Side-chain changes in a minibinder against a Stenotrophomonas gp18 domain protein

The target was a cyanophage baseplate Pam3 plug gp18 domain-containing protein from Stenotrophomonas, possibly represented here by a single domain.

Target sequence: MFSIPTIDANDQLLEVELDGETFFVRLSWNSEAAFWVMEIQNYNQETLVAGVIVVPNVPLLARFHYLDVPPGELMALLPGDDSTIPRDGFLTGKASLIYMTEAEVSAIKGGPR

Starting binder, 79 residues: SVEEDAEAVMRVAEEGFDFAEIRRLTRRARDPRALLRRLQRLAAAEEPGSPLFELLADIIAVVTLTIAWDEEEERRRRQ

Modelled complex:
């Protein structure tokens, strides 16, 4: 599992290799609503899913597995009980955009309940 | 106790970060959401980017996914 580096910008497109394939992660700050919005694009920059509100500490890809999104899991970690990630959350390092590989997710899901 | 559960998860994570063992400890915790809240408070008390903060962030990711997956499975059983 690893963190995806972000930059200090209201709209950023992050090229990243996820489970051996190139994806683009767009993060856009909605200044009116005061939260980040995520879009995932494939290697051709074709949108796979858009308009995903970046809610901290929840799986962001799990409900989209019927699309060709990365097979692992993406989470925005922000320790505490905030309901949104603030504009400077990634910049300060308090929040992290974490990818867990397909193998890592499978290890969590595997085995008895 | 919640504190004992947090210590057990941290010990497993320090010893090699076995995802299946962290999942097992989370599922066996008396209150997995209280465990998650304890871990989050411990991480919030650490300097961002410190080794302990990074370890706790990784643990929180695994515990969070475990809880989310278990809750999704429970919803499907009710359907």
């Amino acid at each position: 599992m690893f963190s995806i580096p972000t930059i200090d910008a209201n709209d950023q497109l992050l090229e990243v290799e996820l489970d051996g394939e190139t994806f683009f992660v767009r993060l856009s700050w909605n200044s009116e609503a005061a939260f980040w919005v995520m879009e995932i694009q494939n290697y051709n920059q074709e949108t796979l899913v858009a308009g995903v509100i970046v809610v901290p500490n929840v799986p962001l890809l799990a409900r989209f597995h019927y699309l060709d999104v990365p097979p692992g899991e993406l989470m925005a970690l922000l320790p505490g009980d905030d309901s949104t990630i603030p504009r400077d959350g990634f910049l300060t390092g308090k929040a992290s955009l974490i990818y867990m590989t397909e193998a890592e997710v499978s290890a969590i899901k595997g085995g008895p309940r | 106790s919640v504190e004992e559960d947090a210590e057990a998860v941290m010990r497993v994570a320090e010893e090699g970060f076995d995802f299946a063992e962290i999942r097992r400890l989370t599922r066996r915790a008396r209150d997995p959401r209280a465990l998650l809240r304890r871990l989050q408070r411990l991480a919030a008390a650490e300097e961002p980017g410190s080794p302990l903060f990074e370890l706790l962030a990784d643990i929180i990711a695994v515990v969070t996914l475990t809880i989310a997956w278990d809750e999704e499975e429970e919803r499907r059983r009710r359907q």

The site on the target combined nonpolar strand residues (Met75, Leu77, Ile98, Met100) with a helix bearing Glu104 and Ile108. Loops contributed Met1, Pro59, Pro79, Gly93 and Lys94, and a tail ended in Pro112 and Arg113.

All structures and binding effects described here were computed, and however plausible, none was measured. Each mutant of the binder was made from the best design so far, the incumbent, and compared with it.

1. D58Y+L65V altered the binder's fourth helix, where Asp58 touched target Met1 and Leu65 lay against target Pro59, Met100, Val105 and Ile108. So changed, the binder was predicted to bind about as before, and the incumbent stayed. Tyr58 added target Ile98, while Val65 gained Met75 but lost Pro59 and Val105. Gains and losses may have cancelled, although neither change was tested alone.

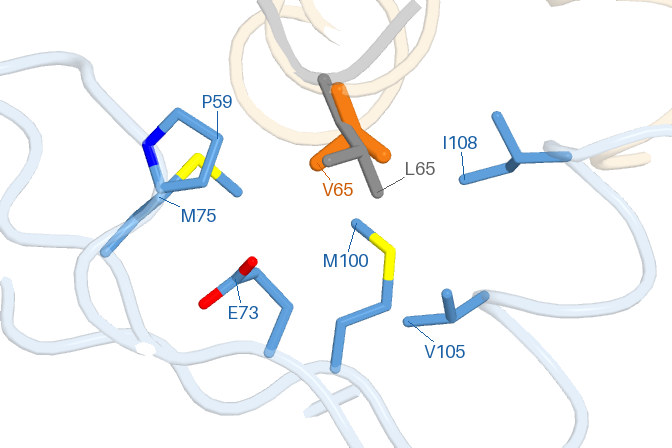
L65V, with the old side chain gray, the new one orange, and target residues including Pro59, Met75, Met100 and Ile108 blue. Each close-up shows one of several predicted models, with close polar atoms joined by dashes; the text follows the consensus of the predictions, so the two can differ.

2. F17W enlarged a binder loop residue that rested on target Met1. The change was computed to be unfavorable for binding and was dropped. Trp17 still reached Met1, but binder Phe19 lost target Met100, and binder Arg23 lost target Gly111 and Pro112. The larger ring may have displaced the neighboring helix without finding a new partner.

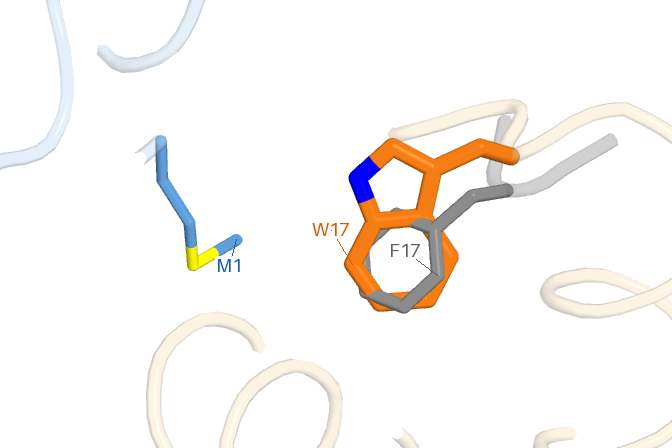
F17W beside target Met1.

3. R27H+A43V replaced binder Arg27, which lay against the like-charged target Arg113, and Ala43, which touched target Pro79 from the third helix. In the model, the pair appeared to leave the binder worse at binding, and it was set aside. His27 kept Arg113, but Val43 had no steady partner, and other binder contacts with target Leu77, Pro79 and Lys94 disappeared. Branched valine may have fitted poorly, though its share of the loss was not isolated.

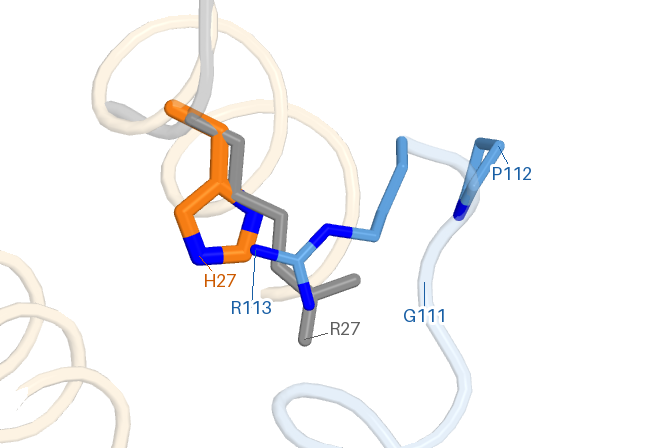
R27H with target Gly111, Pro112 and Arg113.

4. D58S shortened and neutralized the fourth-helix aspartate beside target Met1. The short version was likely better binding, and this mutant became the incumbent. Ser58 still touched Met1, while a hydrogen bond from binder Arg23 moved from the backbone of target Pro112 to that of Ala107. A carboxylate is costly to strip of water, so a neutral side chain probably sat more easily against methionine.

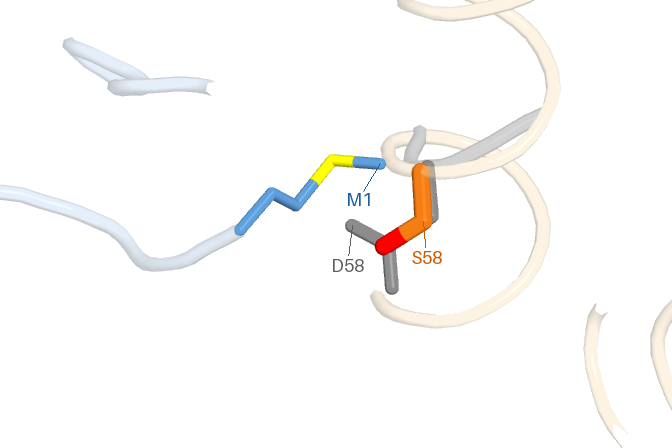
D58S beside target Met1.

5. A43E put an acid in place of the binder alanine that touched target Pro79. Carrying it, the binder was expected to bind as before, and the incumbent was retained. Glu43 made no lasting contact, but binder Gln40 reached Pro79 and binder Thr64 gained target Asn57 and Leu77. These contacts may have offset the hydrogen bonds lost from binder Arg23 and Arg27.

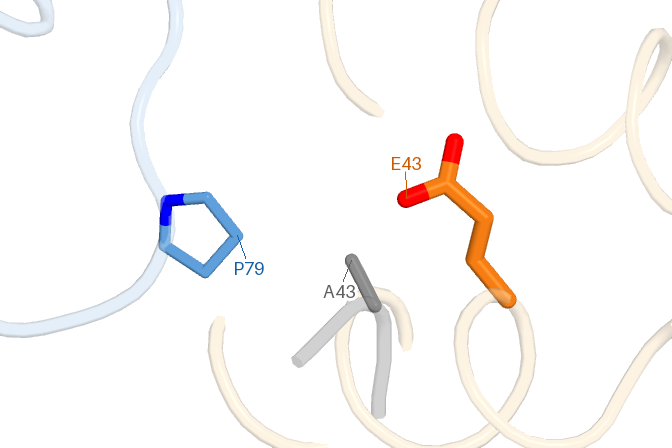
A43E with target Pro79.

6. D70N+R77K changed two fourth-helix residues near target Arg113: Asp70, which formed a salt bridge with it, and Arg77, which shared its charge. The pair was modelled as neutral for binding and was not kept. Neither new residue held a steady target contact. An attraction and a repulsion may have vanished together, or both may have mattered little at the end of a chain.

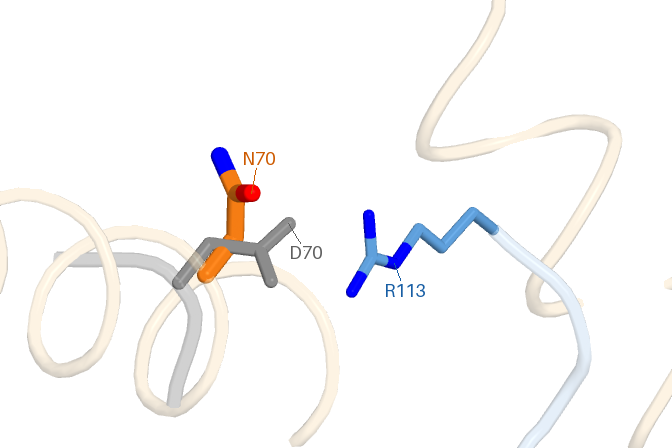
D70N with target Arg113.

7. P48E replaced the binder loop proline that lay on target Gly93 and Lys94. In the model, it appeared to leave the binder poorer at binding, so proline stayed. Glu48 only grazed target Thr92 and Gly93 and formed no salt bridge with Lys94. A flexible, charged side chain was probably a poor substitute for a compact ring that restrains the backbone.

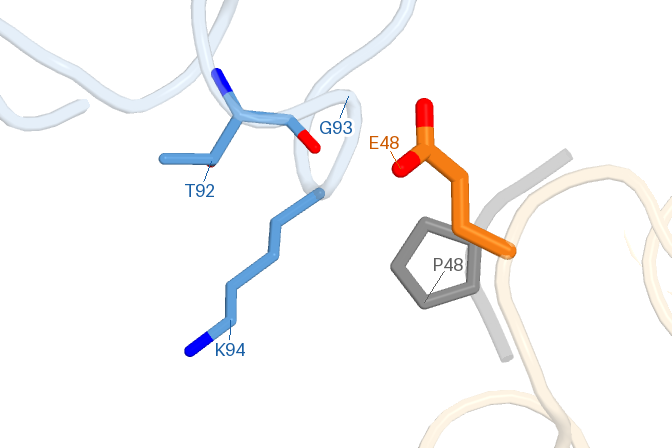
P48E with target Thr92, Gly93 and Lys94.

8. S58V placed a branched, nonpolar residue where the binder's serine met target Met1. In brief, weaker binding was predicted, and serine was retained. Val58 touched Met1, but binder Phe17 no longer did, and binder Arg23 and Arg27 lost their hydrogen bonds to target Ala107 and Pro112, with Arg23 gaining one to Gly111. Valine may have crowded the methionine, and its branching also tends to suit helices poorly.

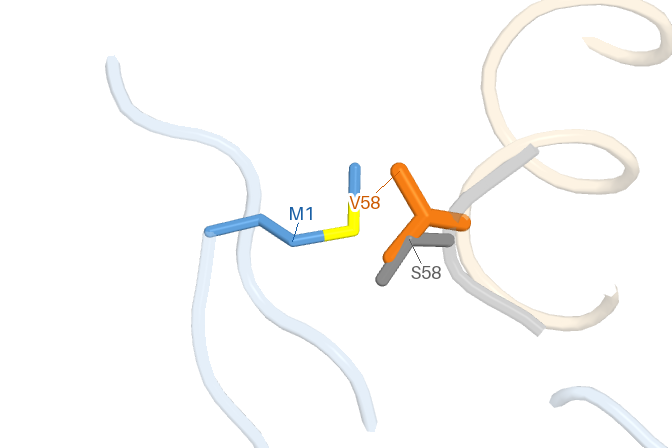
S58V beside target Met1.

9. F19W+R27Q altered the binder's second helix, where Phe19 contacted target Met1, Met100, Glu104 and Ile108, and Arg27 hydrogen-bonded to the backbone of target Pro112. With both changes, the binder was predicted to bind far less readily, and the mutant was discarded. Trp19 lost Met100, Gln27 found no steady partner, and binder Arg23 lost target Ala107 and Gly111. Tryptophan may have been too bulky, but the missing arginine could also have contributed.

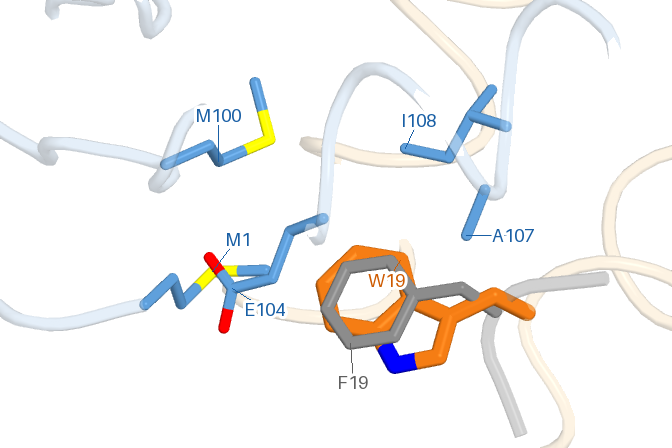
F19W among target Met1, Met100, Glu104, Ala107 and Ile108.

10. P48N substituted a small amide for the binder proline on target Gly93 and Lys94. It was computed to be unfavorable for binding and was not adopted. Asn48 kept both contacts and added a hydrogen bond to the backbone of target Thr92, so the contacts did not explain the result. Together with P48E, it suggested that the loop benefited from proline's rigidity.

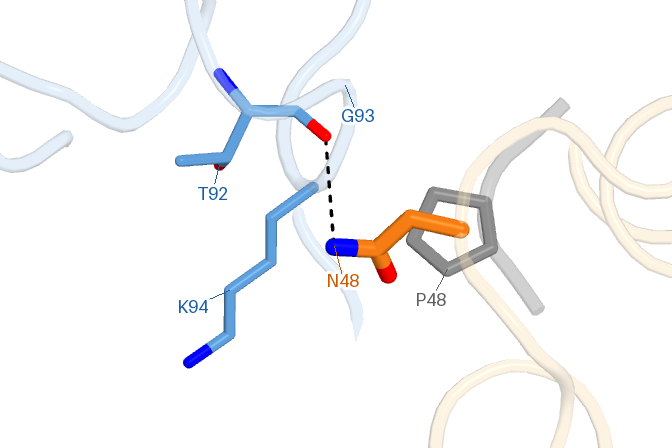
P48N with target Thr92, Gly93 and Lys94.

11. F19K introduced a positive charge where the binder's ring lay among target Met1, Met100, Glu104 and Ile108. As modelled, it appeared to leave the binder worse at binding, and the incumbent stood. Lys19 formed a salt bridge with Glu104 and kept Ile108 but lost both methionines, while binder Arg23 and Arg27 each lost a hydrogen bond. The ion pair apparently could not repay the cost of putting a charge on a largely nonpolar patch.

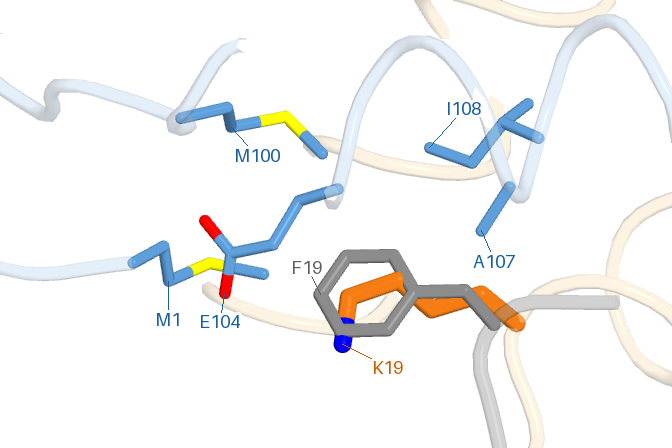
F19K among target Met1, Met100, Glu104, Ala107 and Ile108.

12. F19T+A68K shrank that same binder phenylalanine and lengthened Ala68, which touched target Pro59 from the fourth helix. The prediction, in short, was worse binding, and neither change was kept. Thr19 only brushed target Glu104 and Ala107, and Lys68 scarcely met target Asn57 and Pro59. Both positions gave up close nonpolar contact, so either could have been responsible.

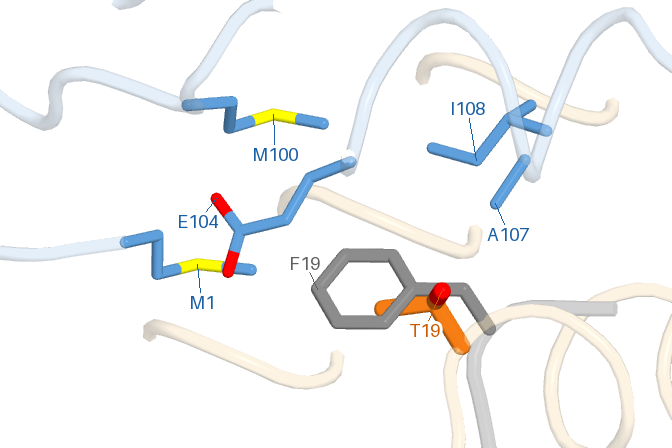
F19T among target Met1, Met100, Glu104, Ala107 and Ile108.

13. F53L+L65Y changed two fourth-helix residues: Phe53, on target Pro79, and Leu65, among target Pro59, Met75, Met100, Val105 and Ile108. Thus altered, the binder was expected to bind about as readily as the incumbent, which remained. Leu53 hardly reached Pro79, while Tyr65 exchanged Pro59 and Met75 for target Glu73 and Lys109. Like valine earlier, tyrosine kept Met100 and Ile108, which may explain the apparent tolerance at this position.

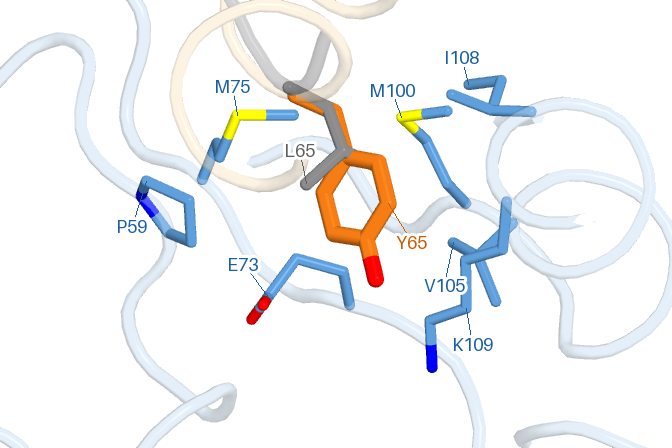
L65Y with target residues including Glu73, Met100, Ile108 and Lys109.

14. R23F+R27K replaced two arginines of the binder's second helix. Arg23 had hydrogen-bonded to the backbone of target Ala107 and Ile108 and lain along Ile108 and Gly111, while Arg27 had bonded to the backbone of target Pro112. The pair was predicted to be strongly unfavorable for binding and was rejected. The binder could not be placed reliably on the target, so no new contacts could be read. Loss of the arginines' hydrogen bonds was one possible cause.

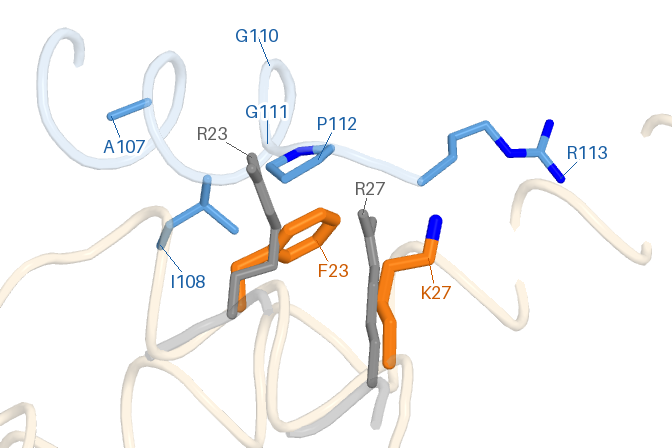
R23F+R27K with target Ala107, Ile108 and Gly110 through Arg113.

15. A57I enlarged a fourth-helix alanine that only just reached target Leu77. In the model, it appeared to leave the binder far better at binding, and it joined D58S in the new incumbent. Ile57 nestled against target Leu77, Pro79 and Ile98, while binder Gln40 gained Pro79 and binder Ile60 gained Leu77. Isoleucine probably filled a nonpolar gap, outweighing the loss of a hydrogen bond from binder Arg23 to target Ile108.

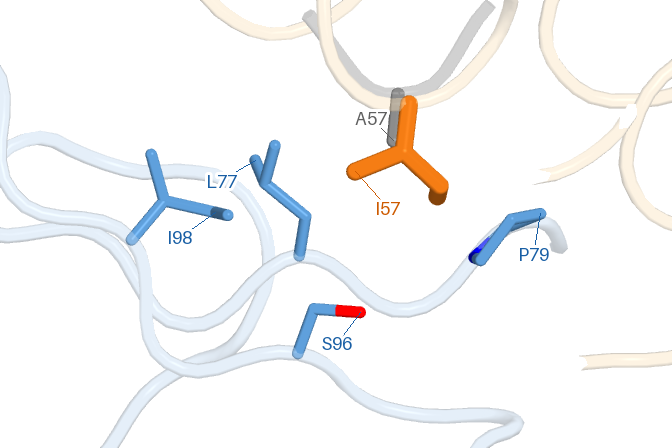
A57I with target Leu77, Pro79, Ser96 and Ile98.

16. S58N exchanged the binder hydroxyl beside target Met1 for an amide. The short version was likely no change in binding, so serine stayed. Asn58 kept Met1, although binder Ala61 lost it. Since asparagine resembles aspartate in shape, the result supported the inference that charge had been the original residue's drawback.

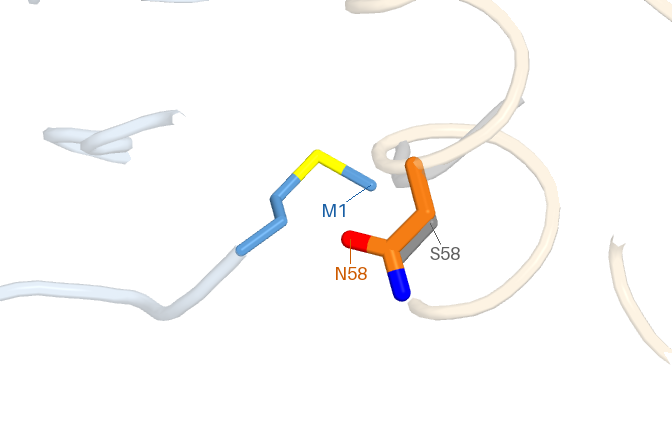
S58N beside target Met1.

17. I60Y put an aromatic ring in place of the fourth-helix isoleucine resting on target Leu77. Bearing it, the binder was predicted to bind less readily, and the change was dropped. Tyr60 left Leu77 for target Asn57 and Pro79 and hydrogen-bonded to the backbone of target Gly80. Among other shifts, binder Ala43 lost Pro79 and binder Pro48 lost target Lys94. The ring may have made its contacts at the expense of the surrounding fit.

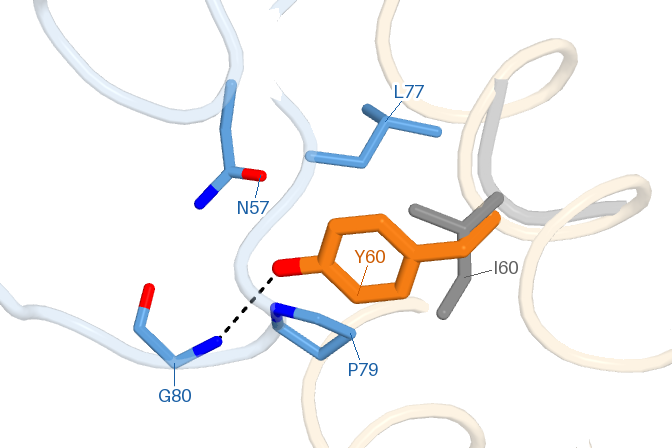
I60Y with target Asn57, Leu77, Pro79 and Gly80.

18. F19I+I60L changed binder Phe19, on target Met1, Met100, Glu104 and Ile108, and binder Ile60, on target Leu77. The pair was computed to be favorable for binding, and both changes entered the incumbent. Ile19 kept only Glu104 and Ile108, and Leu60 merely skimmed Leu77 and Pro79, so their own contacts did not account for the gain. However, binder Ala61 gained target Met100, and binder Leu65 gained target Pro59 and Glu73. The fourth helix may have settled more closely, though neither change could be credited alone.

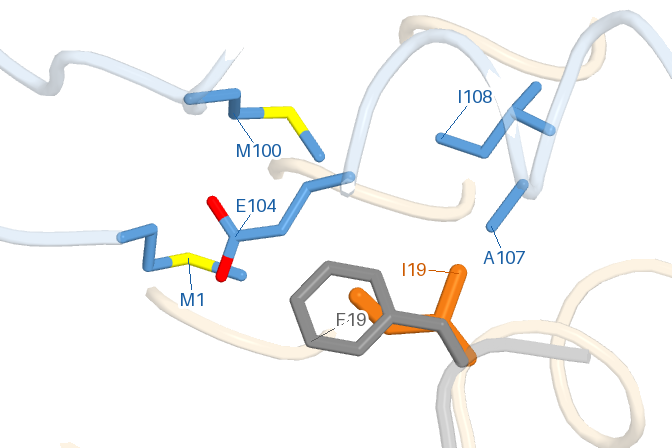
F19I among target Met1, Met100, Glu104, Ala107 and Ile108.

19. R23M removed the charge from the binder arginine that hydrogen-bonded to the backbone of target Ala107 and lay along Ile108 and Gly111. In the model, it appeared to leave binding no better or worse, and arginine stayed. Met23 lost the hydrogen bond but kept Ile108 and Gly111, while binder Trp69 gained a bond to the backbone of target Lys109. A long, flexible side chain may have mattered more here than charge.

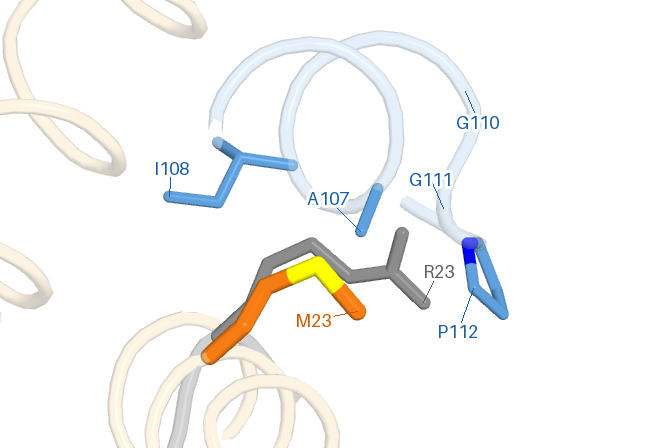
R23M with target Ala107, Ile108, Gly110, Gly111 and Pro112.

The best design overall was mutant 18, which carried F19I+A57I+D58S+I60L and was predicted to bind far better than the starting binder.

Final sequence: SVEEDAEAVMRVAEEGFDIAEIRRLTRRARDPRALLRRLQRLAAAEEPGSPLFELLISILAVVTLTIAWDEEEERRRRQ

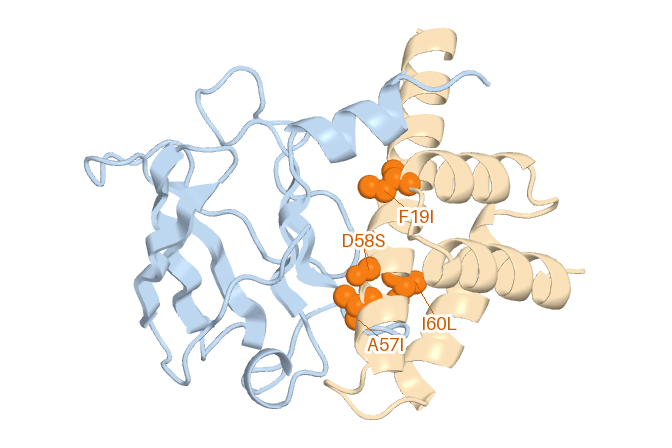
The final complex, with the target pale blue, the binder pale orange, and side chains that differ from the start as orange spheres.

The predictions favored a binder that laid medium-sized aliphatic side chains over the target's nonpolar surface. The clearest case was binder Ile57, against target Leu77, Pro79 and Ile98. Isoleucine at binder position 19 and leucine at 60 were favored as a pair. Position 65 covered target Met100 and Ile108 and, in paired changes, tolerated valine or tyrosine in place of leucine.

Around that center, the predictions favored a small, neutral, polar residue at binder position 58 beside target Met1, phenylalanine at 17, and proline at 48 against target Gly93 and Lys94. Arginine or methionine served at 23, with binder Arg27 hydrogen-bonding to the target's backbone. They argued against aspartate or valine at 58, lysine at 19, tryptophan at 17 and tyrosine at 60. On the less direct evidence of paired changes, they also disfavored tryptophan or threonine at 19 and the joint replacement of Arg23 and Arg27. A new hydrogen bond or salt bridge was not in itself enough to improve predicted binding.